# Reading a nanobody interface, one mutant at a time

We began with a 125-residue nanobody, modelled against a largely helical face of its target, a bacterial response regulatory domain-containing protein.

Here was the target: MGTALVVEDSSTDMQIITSCLQQGGINVLVAHSGEEALAKISTQKPDVIILDIVLPGRSGFEVCRELKTAAETSNIPVVICSTKGGEMDKFWGMKQGADAYLAKPVDQNELVRTVKQLIRP

And here was the starting binder: DVQLVESGGGLVQAGGSLRLSCAASGFSVRTNRMYWGRQAPGKGREWVSGIFSRSGETAYASSVKGRFTISRDNAKNTLYLQMNNLKPEDTALYYCAKFVLTSDSDPYSRDYDYWGQGTQVTVSS

The two are predicted to dock like this:
């Protein structure tokens, strides 16, 4: 199947998201900051990135913009998954190049369906 | 050759409805992030509604949520805005837009986006 990189600094949210993806048959890599995520992507490109907005250091919006503006990563789908679920937050995620935006608490079926849809170009 | 051509504007009485269309060429609406914006006389441009690329997830400005519906027809490469229960304050030039994102651009500026020329919507009381 495909491989997702989950970028999340909360251990509880990390477990929830990774469990949902694994139960959906999706391989999972993890990162706890934008900086760690970028390093891991440079060594192994995932099929999709699941990205929290609230991260230590750079925000998920800044990370998303960097991923989508760099040639080597711009084609990797990005799903923002965050407690910030307002309409303005979705617009800003859209502006930064996100391919989908899912509010926490995450619904397993919605997450897996969204990821599988994005992995298939 | 990105092109966006809006249509469907006009004069309508308050409470009425209009459906705007945006015919796109030079790119696929399915794989690109798009939005509707509007500009009332003497005011800045404001976003109205956006649609994520392949997921099709939508977002709406609070002033229009519940009254307007953005949609697309991927086969016709066309973006739509269904506007219901129109109010005089909805009077504006409505345009569709495609987000542009480059490494050297201000990510919060719309100056780099591709816009259509717009279609006028006028809501009378």
């Amino acid at each position: 199947m495909g491989t997702a990189l989950v970028v999340e600094d909360s251990s509880t949210d990390m477990q929830i998201i990774t469990s949902c993806l694994q139960q959906g048959g999706i391989n999972v890599l993890v990162a706890h900051s934008g900086e760690e995520a970028l390093a891991k992507i440079s060594t192994q490109k995932p099929d999709v990135i699941i990205l929290d907005i609230v991260l230590p250091g750079r925000s998920g919006f800044e990370v998303c913009r960097e991923l989508k503006t760099a040639a080597e990563t711009s084609n990797i789908p990005v799903v923002i998954c965050s407690t910030k679920g307002g309409e303005m937050d979705k617009f800003w995620g859209m502006k930064q190049g996100a391919d989908a935006y899912l509010a926490k608490p995450v619904d397993q079926n919605e997450l897996v369906r969204t990821v599988k849809q994005l992995i298939r170009p | 050759d990105v092109q966006l051509v809006e249509s469907g504007g006009g004069l309508v009485q308050a409470g009425g409805s209009l459906r705007l269309s945006c015919a796109a060429s030079g790119f696929s609406v399915r794989t690109n992030r798009m939005y509707w914006g509007r500009q009332a006389p003497g005011k800045g441009r404001e976003w109205v509604s956006g649609i994520f690329s392949r997921s099709g997830e939508t977002a709406y400005a609070s002033s229009v949520k519940g009254r307007f519906t953005i949609s697309r027809d991927n086969a016709k490469n066309t973006l739509y805005l269904q506007m219901n229960n129109l109010k005089p304050e909805d009077t504006a030039l409505y345009y569709c837009a495609k987000f542009v994102l480059t490494s050297d651009s201000d990510p919060y500026s719309r100056d780099y986006d591709y816009w259509g020329q717009g279609t006028q919507v006028t809501v009378s009381s």

Every structure and every effect on binding came from computation, with no experiment behind it. Residues were numbered sequentially along each chain, without an antibody numbering scheme.

In the binder's CDR2, F52 lay among target K90, M94 and A98 through Y101, while E57 formed a salt bridge with target K90. From the framework, W47 rested on target F91 and K65 paired with target E87. CDR3 reached across the target's helix at F91 to Q96. Each mutant was built on the current lead, the best design up to that point, and compared with it.

## F99V

Our first mutation was F99V in CDR3, where the phenylalanine had leaned on target F91, M94 and K95. If this mutation was made, the prediction went, the binder would bind better.

Valine kept only the K95 contact, but binder Y35 now reached K95 too, and binder R33 moved its hydrogen bond from the backbone of target M94 to that of G97. Contacts with target Q117 and R65 were lost. Perhaps the smaller side chain let its neighbours settle more comfortably. This mutant became the current lead.

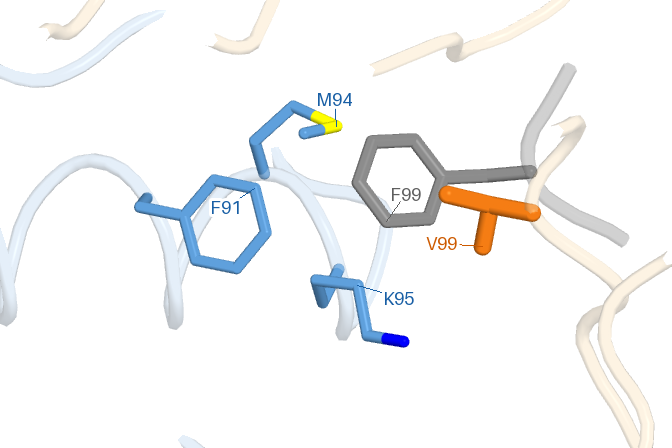
F99V beside target F91, M94 and K95, with the old side chain gray, the new one orange and the target residues blue. The close-ups each come from a single predicted structure, whose polar contacts are dashed; a bond that most other predictions lack is treated as absent in the text.

## E57D/D113S

Binder E57 had a salt bridge to target K90 and a hydrogen bond to the backbone of target Y101; binder D113 paired with target K95. We logged E57D/D113S, and predicted affinity was about maintained.

The shorter aspartate only grazed the target, and the serine found no lasting partner. The contacts did not explain why losing those salt bridges cost so little. We kept the current lead.

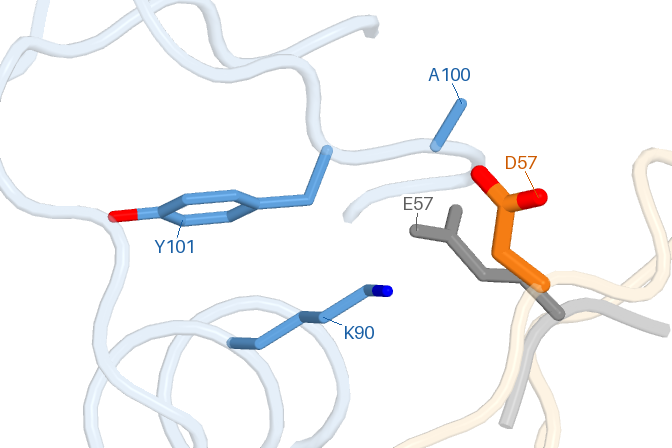
E57D with target K90, A100 and Y101.

## R54T/S103G

Here we examined R54T/S103G. In CDR2, R54 lay against target P77, D99 and L118, near the positive K68; in CDR3, S103 skimmed target R65 and T69. Modelled binding was essentially unaffected.

Threonine retained L118, and glycine stayed near T69. Relief of charge repulsion may have offset the lost packing. Neither mutation was carried forward.

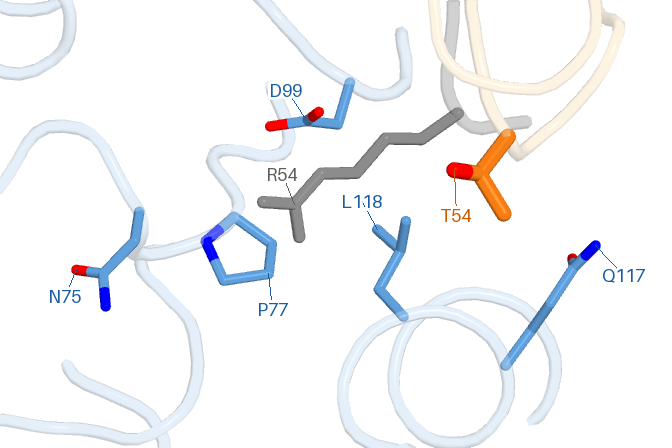
R54T with target P77, D99, Q117 and L118.

## F52T

The ring of binder F52 sat among target K90, M94, A98, D99, A100 and Y101. With F52T made, the binder was predicted to bind far worse.

No reliable placement on the target emerged, so there were no new contacts to read. A small, polar threonine probably could not fill the space the ring had occupied. The current lead stood.

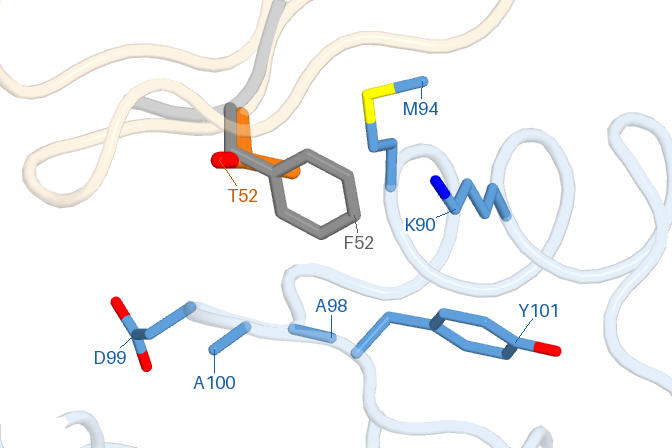
F52T amid target K90, M94 and A98 through Y101.

## R54W/V99D

Next came R54W/V99D, replacing the binder arginine beside target P77, D99 and L118 and the valine against target K95. Computed affinity worsened sharply.

The complex could not be modelled with confidence. Tryptophan may have been too bulky, or aspartate costly to shield from water, even near a lysine. We could not separate the two, and both were dropped.

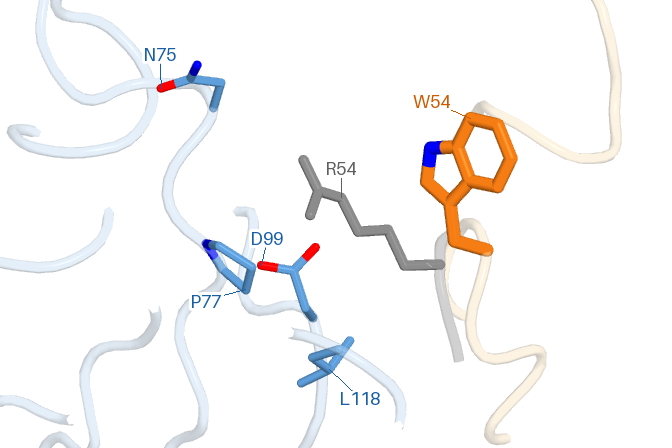
R54W with target N75, P77, D99 and L118.

## L101R/D113P

We then examined L101R/D113P in CDR3, where L101 touched target Q96 and G97, and D113 paired with target K95. Predicted binding was greatly diminished.

The mutant had no dependable pose and was set aside. Since the D113 salt bridge had been lost cheaply before, likelier causes were proline constraining the loop or arginine approaching the target's positive R65 and K68.

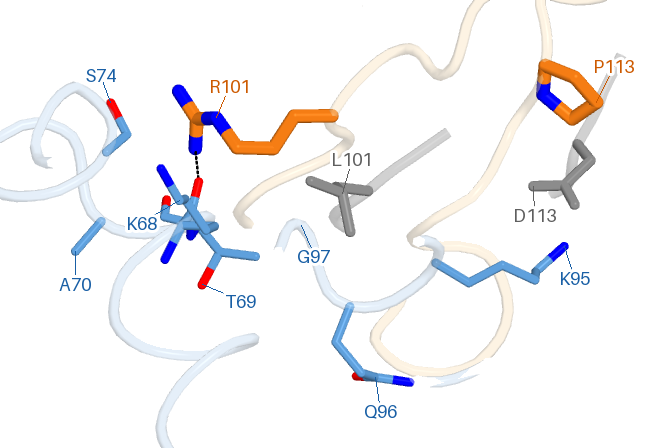
L101R/D113P with target K68, T69, K95, Q96 and G97.

## Y35D/Y108R

In CDR1, Y35 lay against target F91, M94 and K95, while Y108 in CDR3 met target W92. If Y35D/Y108R was made, the binder was expected to bind far worse.

Its position on the target became uncertain. Putting a charge in place of a ring beside the nonpolar F91 and M94 was a plausible cause, though the arginine might also have contributed. We kept neither mutation.

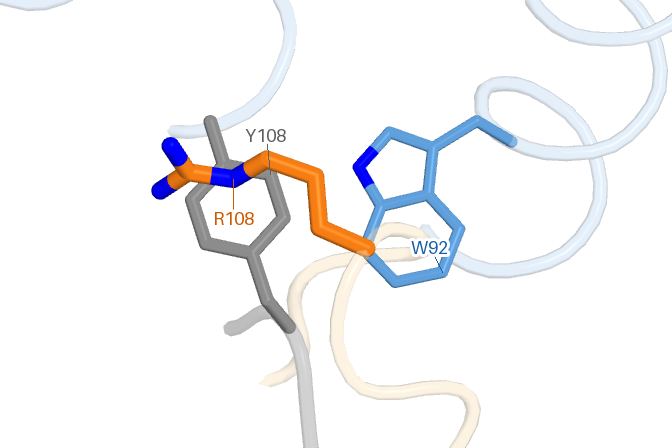
Y108R near target W92, with the mutant laid onto the earlier design's pose.

## S53N/L101E

Binder S53 made only glancing contact with target D99, and binder L101 rested on target Q96 and G97. We logged S53N/L101E, and predicted affinity worsened.

Asparagine held no steady contact, and glutamate merely brushed target K68 and T69. Binder R33 also shifted its hydrogen bond from the backbone of target G97 to that of K95. Losing the leucine's packing may have mattered, but neither mutation was tested alone. The current lead stayed.

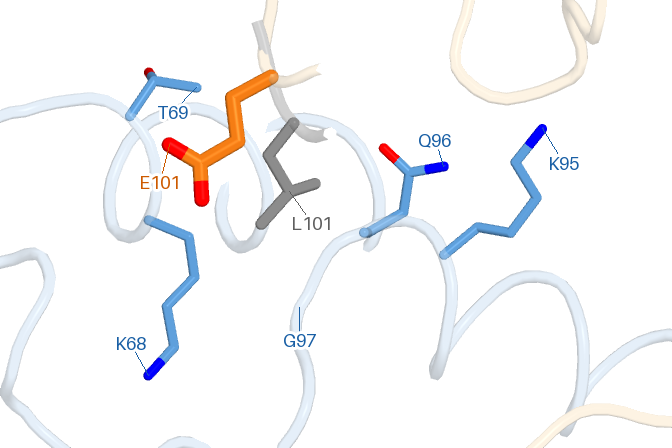
L101E with target K68, T69, Q96 and G97.

## F52L/E57F

Here we examined F52L/E57F, changing both the CDR2 ring beside target M94 and the glutamate paired with target K90. Computed binding was severely diminished.

No trustworthy pose came back, and the mutant was dropped. Leucine was nonpolar but lacked the ring's broad face, and phenylalanine could not form a salt bridge; either might have hurt.

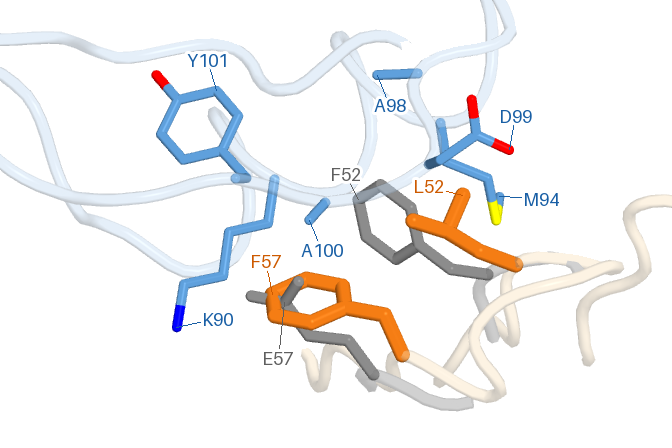
F52L/E57F with target K90, M94 and A98 through Y101.

## F52L/E57V

F52L/E57V altered the same binder pair, both of which had contacted target K90 and Y101. With these mutations, the binder was predicted to bind far worse.

Again the pose was unresolved, and we kept the current lead. Large and small replacements for E57 had fared alike, which cast suspicion on the shared F52L, although both mutants also removed a negative charge.

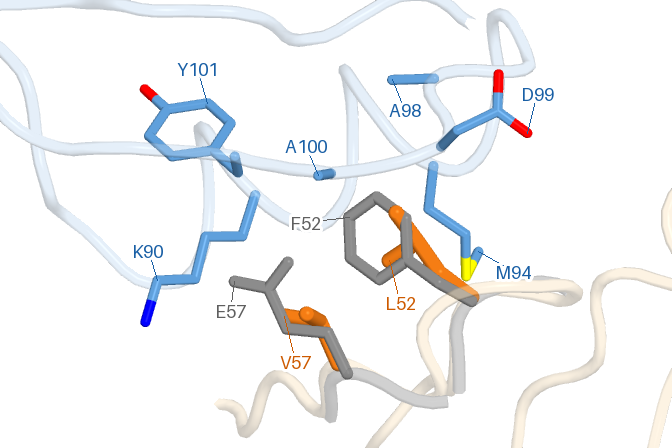
F52L/E57V with target K90, M94 and A98 through Y101.

## Y35N/D104P

Binder Y35 covered target F91, M94 and K95, whereas D104 in CDR3 only just reached target R65. We logged Y35N/D104P, and modelled affinity fell steeply.

There was no convincing complex to inspect. Both mutants lacking Y35 had now fared badly, suggesting that its ring mattered, but proline could also have distorted CDR3. Neither mutation was kept.

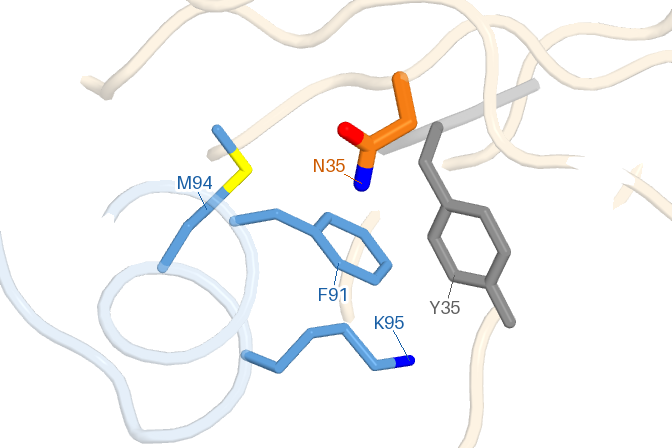
Y35N with target F91, M94 and K95.

## I51Y/R110D

We turned to I51Y/R110D. In CDR2, I51 grazed target M94; in CDR3, R110 held its positive charge close to target K95. Predicted binding was enhanced.

Tyrosine still only grazed M94, and aspartate made slight contact with K95. Removing the repulsion between like charges seemed the likeliest reason, though the pairing left the credit uncertain. Both mutations entered the current lead.

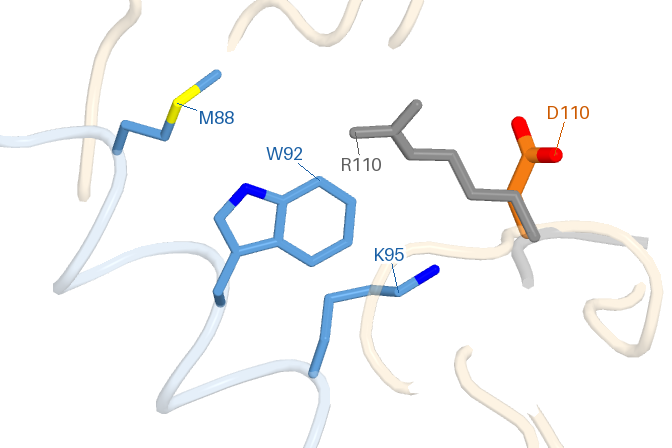
R110D with target M88, W92 and K95.

## R33S

In CDR1, R33 was busy. It lay against target M94 and G97, hydrogen-bonded to the backbones of G97 and A98, formed a salt bridge with target D99 and sat near K68. If R33S was made, the binder was expected to bind better.

Serine kept just the M94 contact, while binder E57 gained one with target A100. Arginine's bonds may not have repaid the cost of confining a long, charged side chain near another positive charge. This mutant became the current lead.

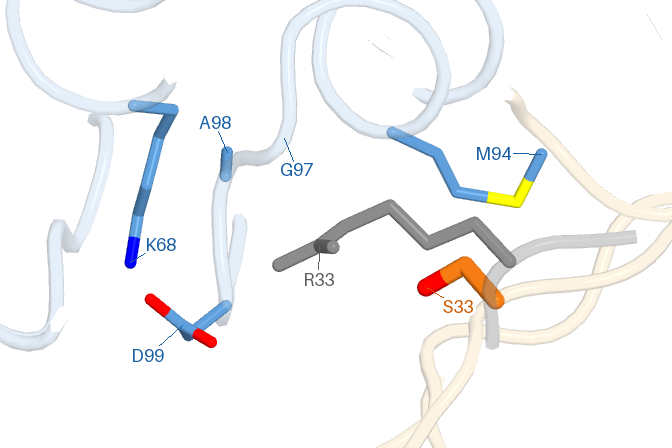
R33S with target K68, M94, G97, A98 and D99.

## S55G/L101I

In CDR2, S55 hydrogen-bonded to the backbone of target D99 and touched A100; binder L101 now lay against target K68 and Q96. We logged S55G/L101I, and computed affinity worsened.

Glycine bonded to D99 through its own backbone, isoleucine met target T69, Q96 and G97, and binder Y35 lost target K95. A looser CDR2 or a poorer fit from isoleucine's branching could have been responsible. We left both behind.

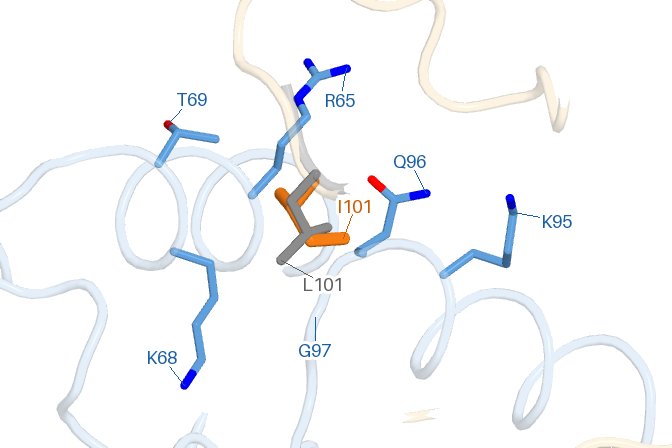
L101I with target K68, T69, Q96 and G97.

## P107N/S109Y

Here we examined P107N/S109Y in CDR3. P107 touched target R65, and the backbones of P107 and S109 hydrogen-bonded to target Q96 and K95, respectively. Predicted binding was largely unaffected.

Asparagine scarcely reached R65, and tyrosine had no consistent partner. The thinner contacts did not account for the even result, and the current lead was retained.

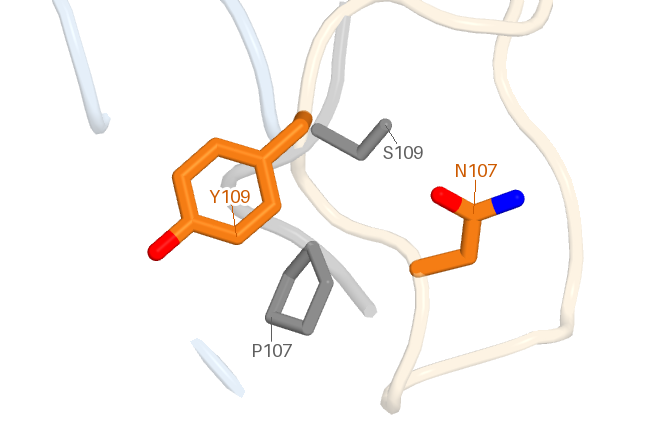
P107N/S109Y, with the old binder laid onto the new pose and no target residue near enough to draw.

## Y51I/Y108D

Y51I/Y108D restored the binder's original isoleucine where Y51 skimmed target M94, and replaced the CDR3 tyrosine resting on target W92. With both made, the binder was predicted to bind better.

Isoleucine likewise skimmed M94, and aspartate hardly met W92. Binder S53 and S55 gained hydrogen bonds to target D99 and Q117, respectively, while binder Y35, E57 and P107 each gave up some contact. Added negative charge may have suited this lysine- and arginine-bearing face, but the contacts offered no clear explanation. Both mutations were carried forward.

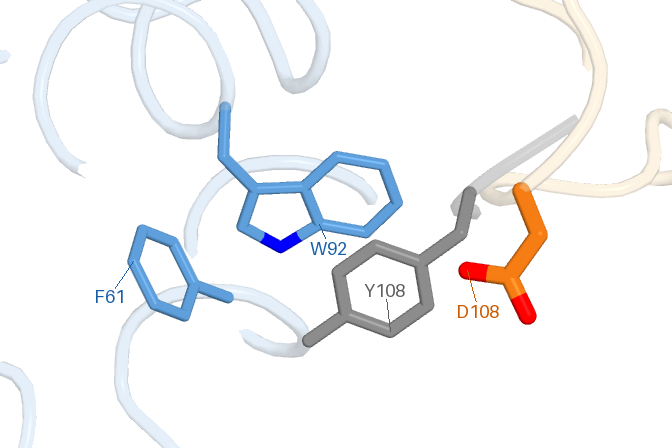
Y108D with target F61 and W92.

## R33S/F99V/Y108D/R110D

That last mutant was the best overall, predicted to bind far better than the start, with a confidently modelled interface. Because position 51 had returned to isoleucine, its net mutations were R33S/F99V/Y108D/R110D.

Its sequence was: DVQLVESGGGLVQAGGSLRLSCAASGFSVRTNSMYWGRQAPGKGREWVSGIFSRSGETAYASSVKGRFTISRDNAKNTLYLQMNNLKPEDTALYYCAKVVLTSDSDPDSDDYDYWGQGTQVTVSS

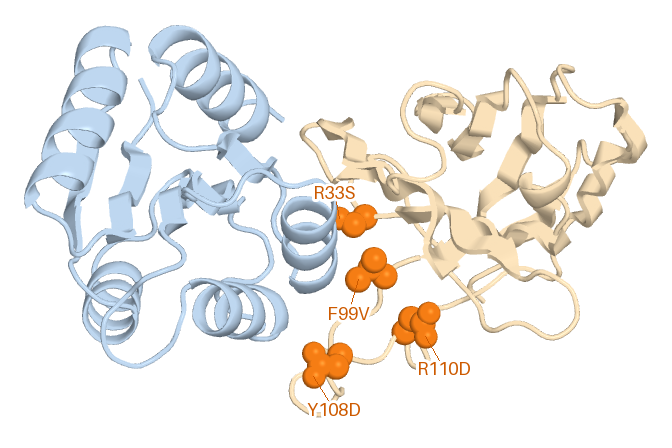
The whole final complex, with the target pale blue, the binder pale orange and the side chains that differ from the start as orange spheres.

So what did this target want? The predictions favored aromatic binder residues around target F91 and M94: most clearly F52, and probably Y35. They also appeared to favor leucine at binder position 101, though it was never changed alone. Binder W47 on target F91 and binder K65 opposite target E87 remained in the interface but went untested. Binder E57 and D113 kept their salt bridges to target K90 and K95, yet tolerated aspartate and serine, respectively.

Around that core, the predictions favored smaller side chains, serine at binder position 33 and valine at 99, and less positive charge near target K68 and K95. Aspartates at binder positions 108 and 110 fitted that trend, although each arrived with a second mutation.

What the predictions disfavored was shrinking F52, along with mutants that put a small polar residue at binder position 35, a charge at 99 or 101, or proline at 104 or 113. In these models, the better binder kept its aromatic core and shed bulk and like charge nearby, even at the price of some contacts.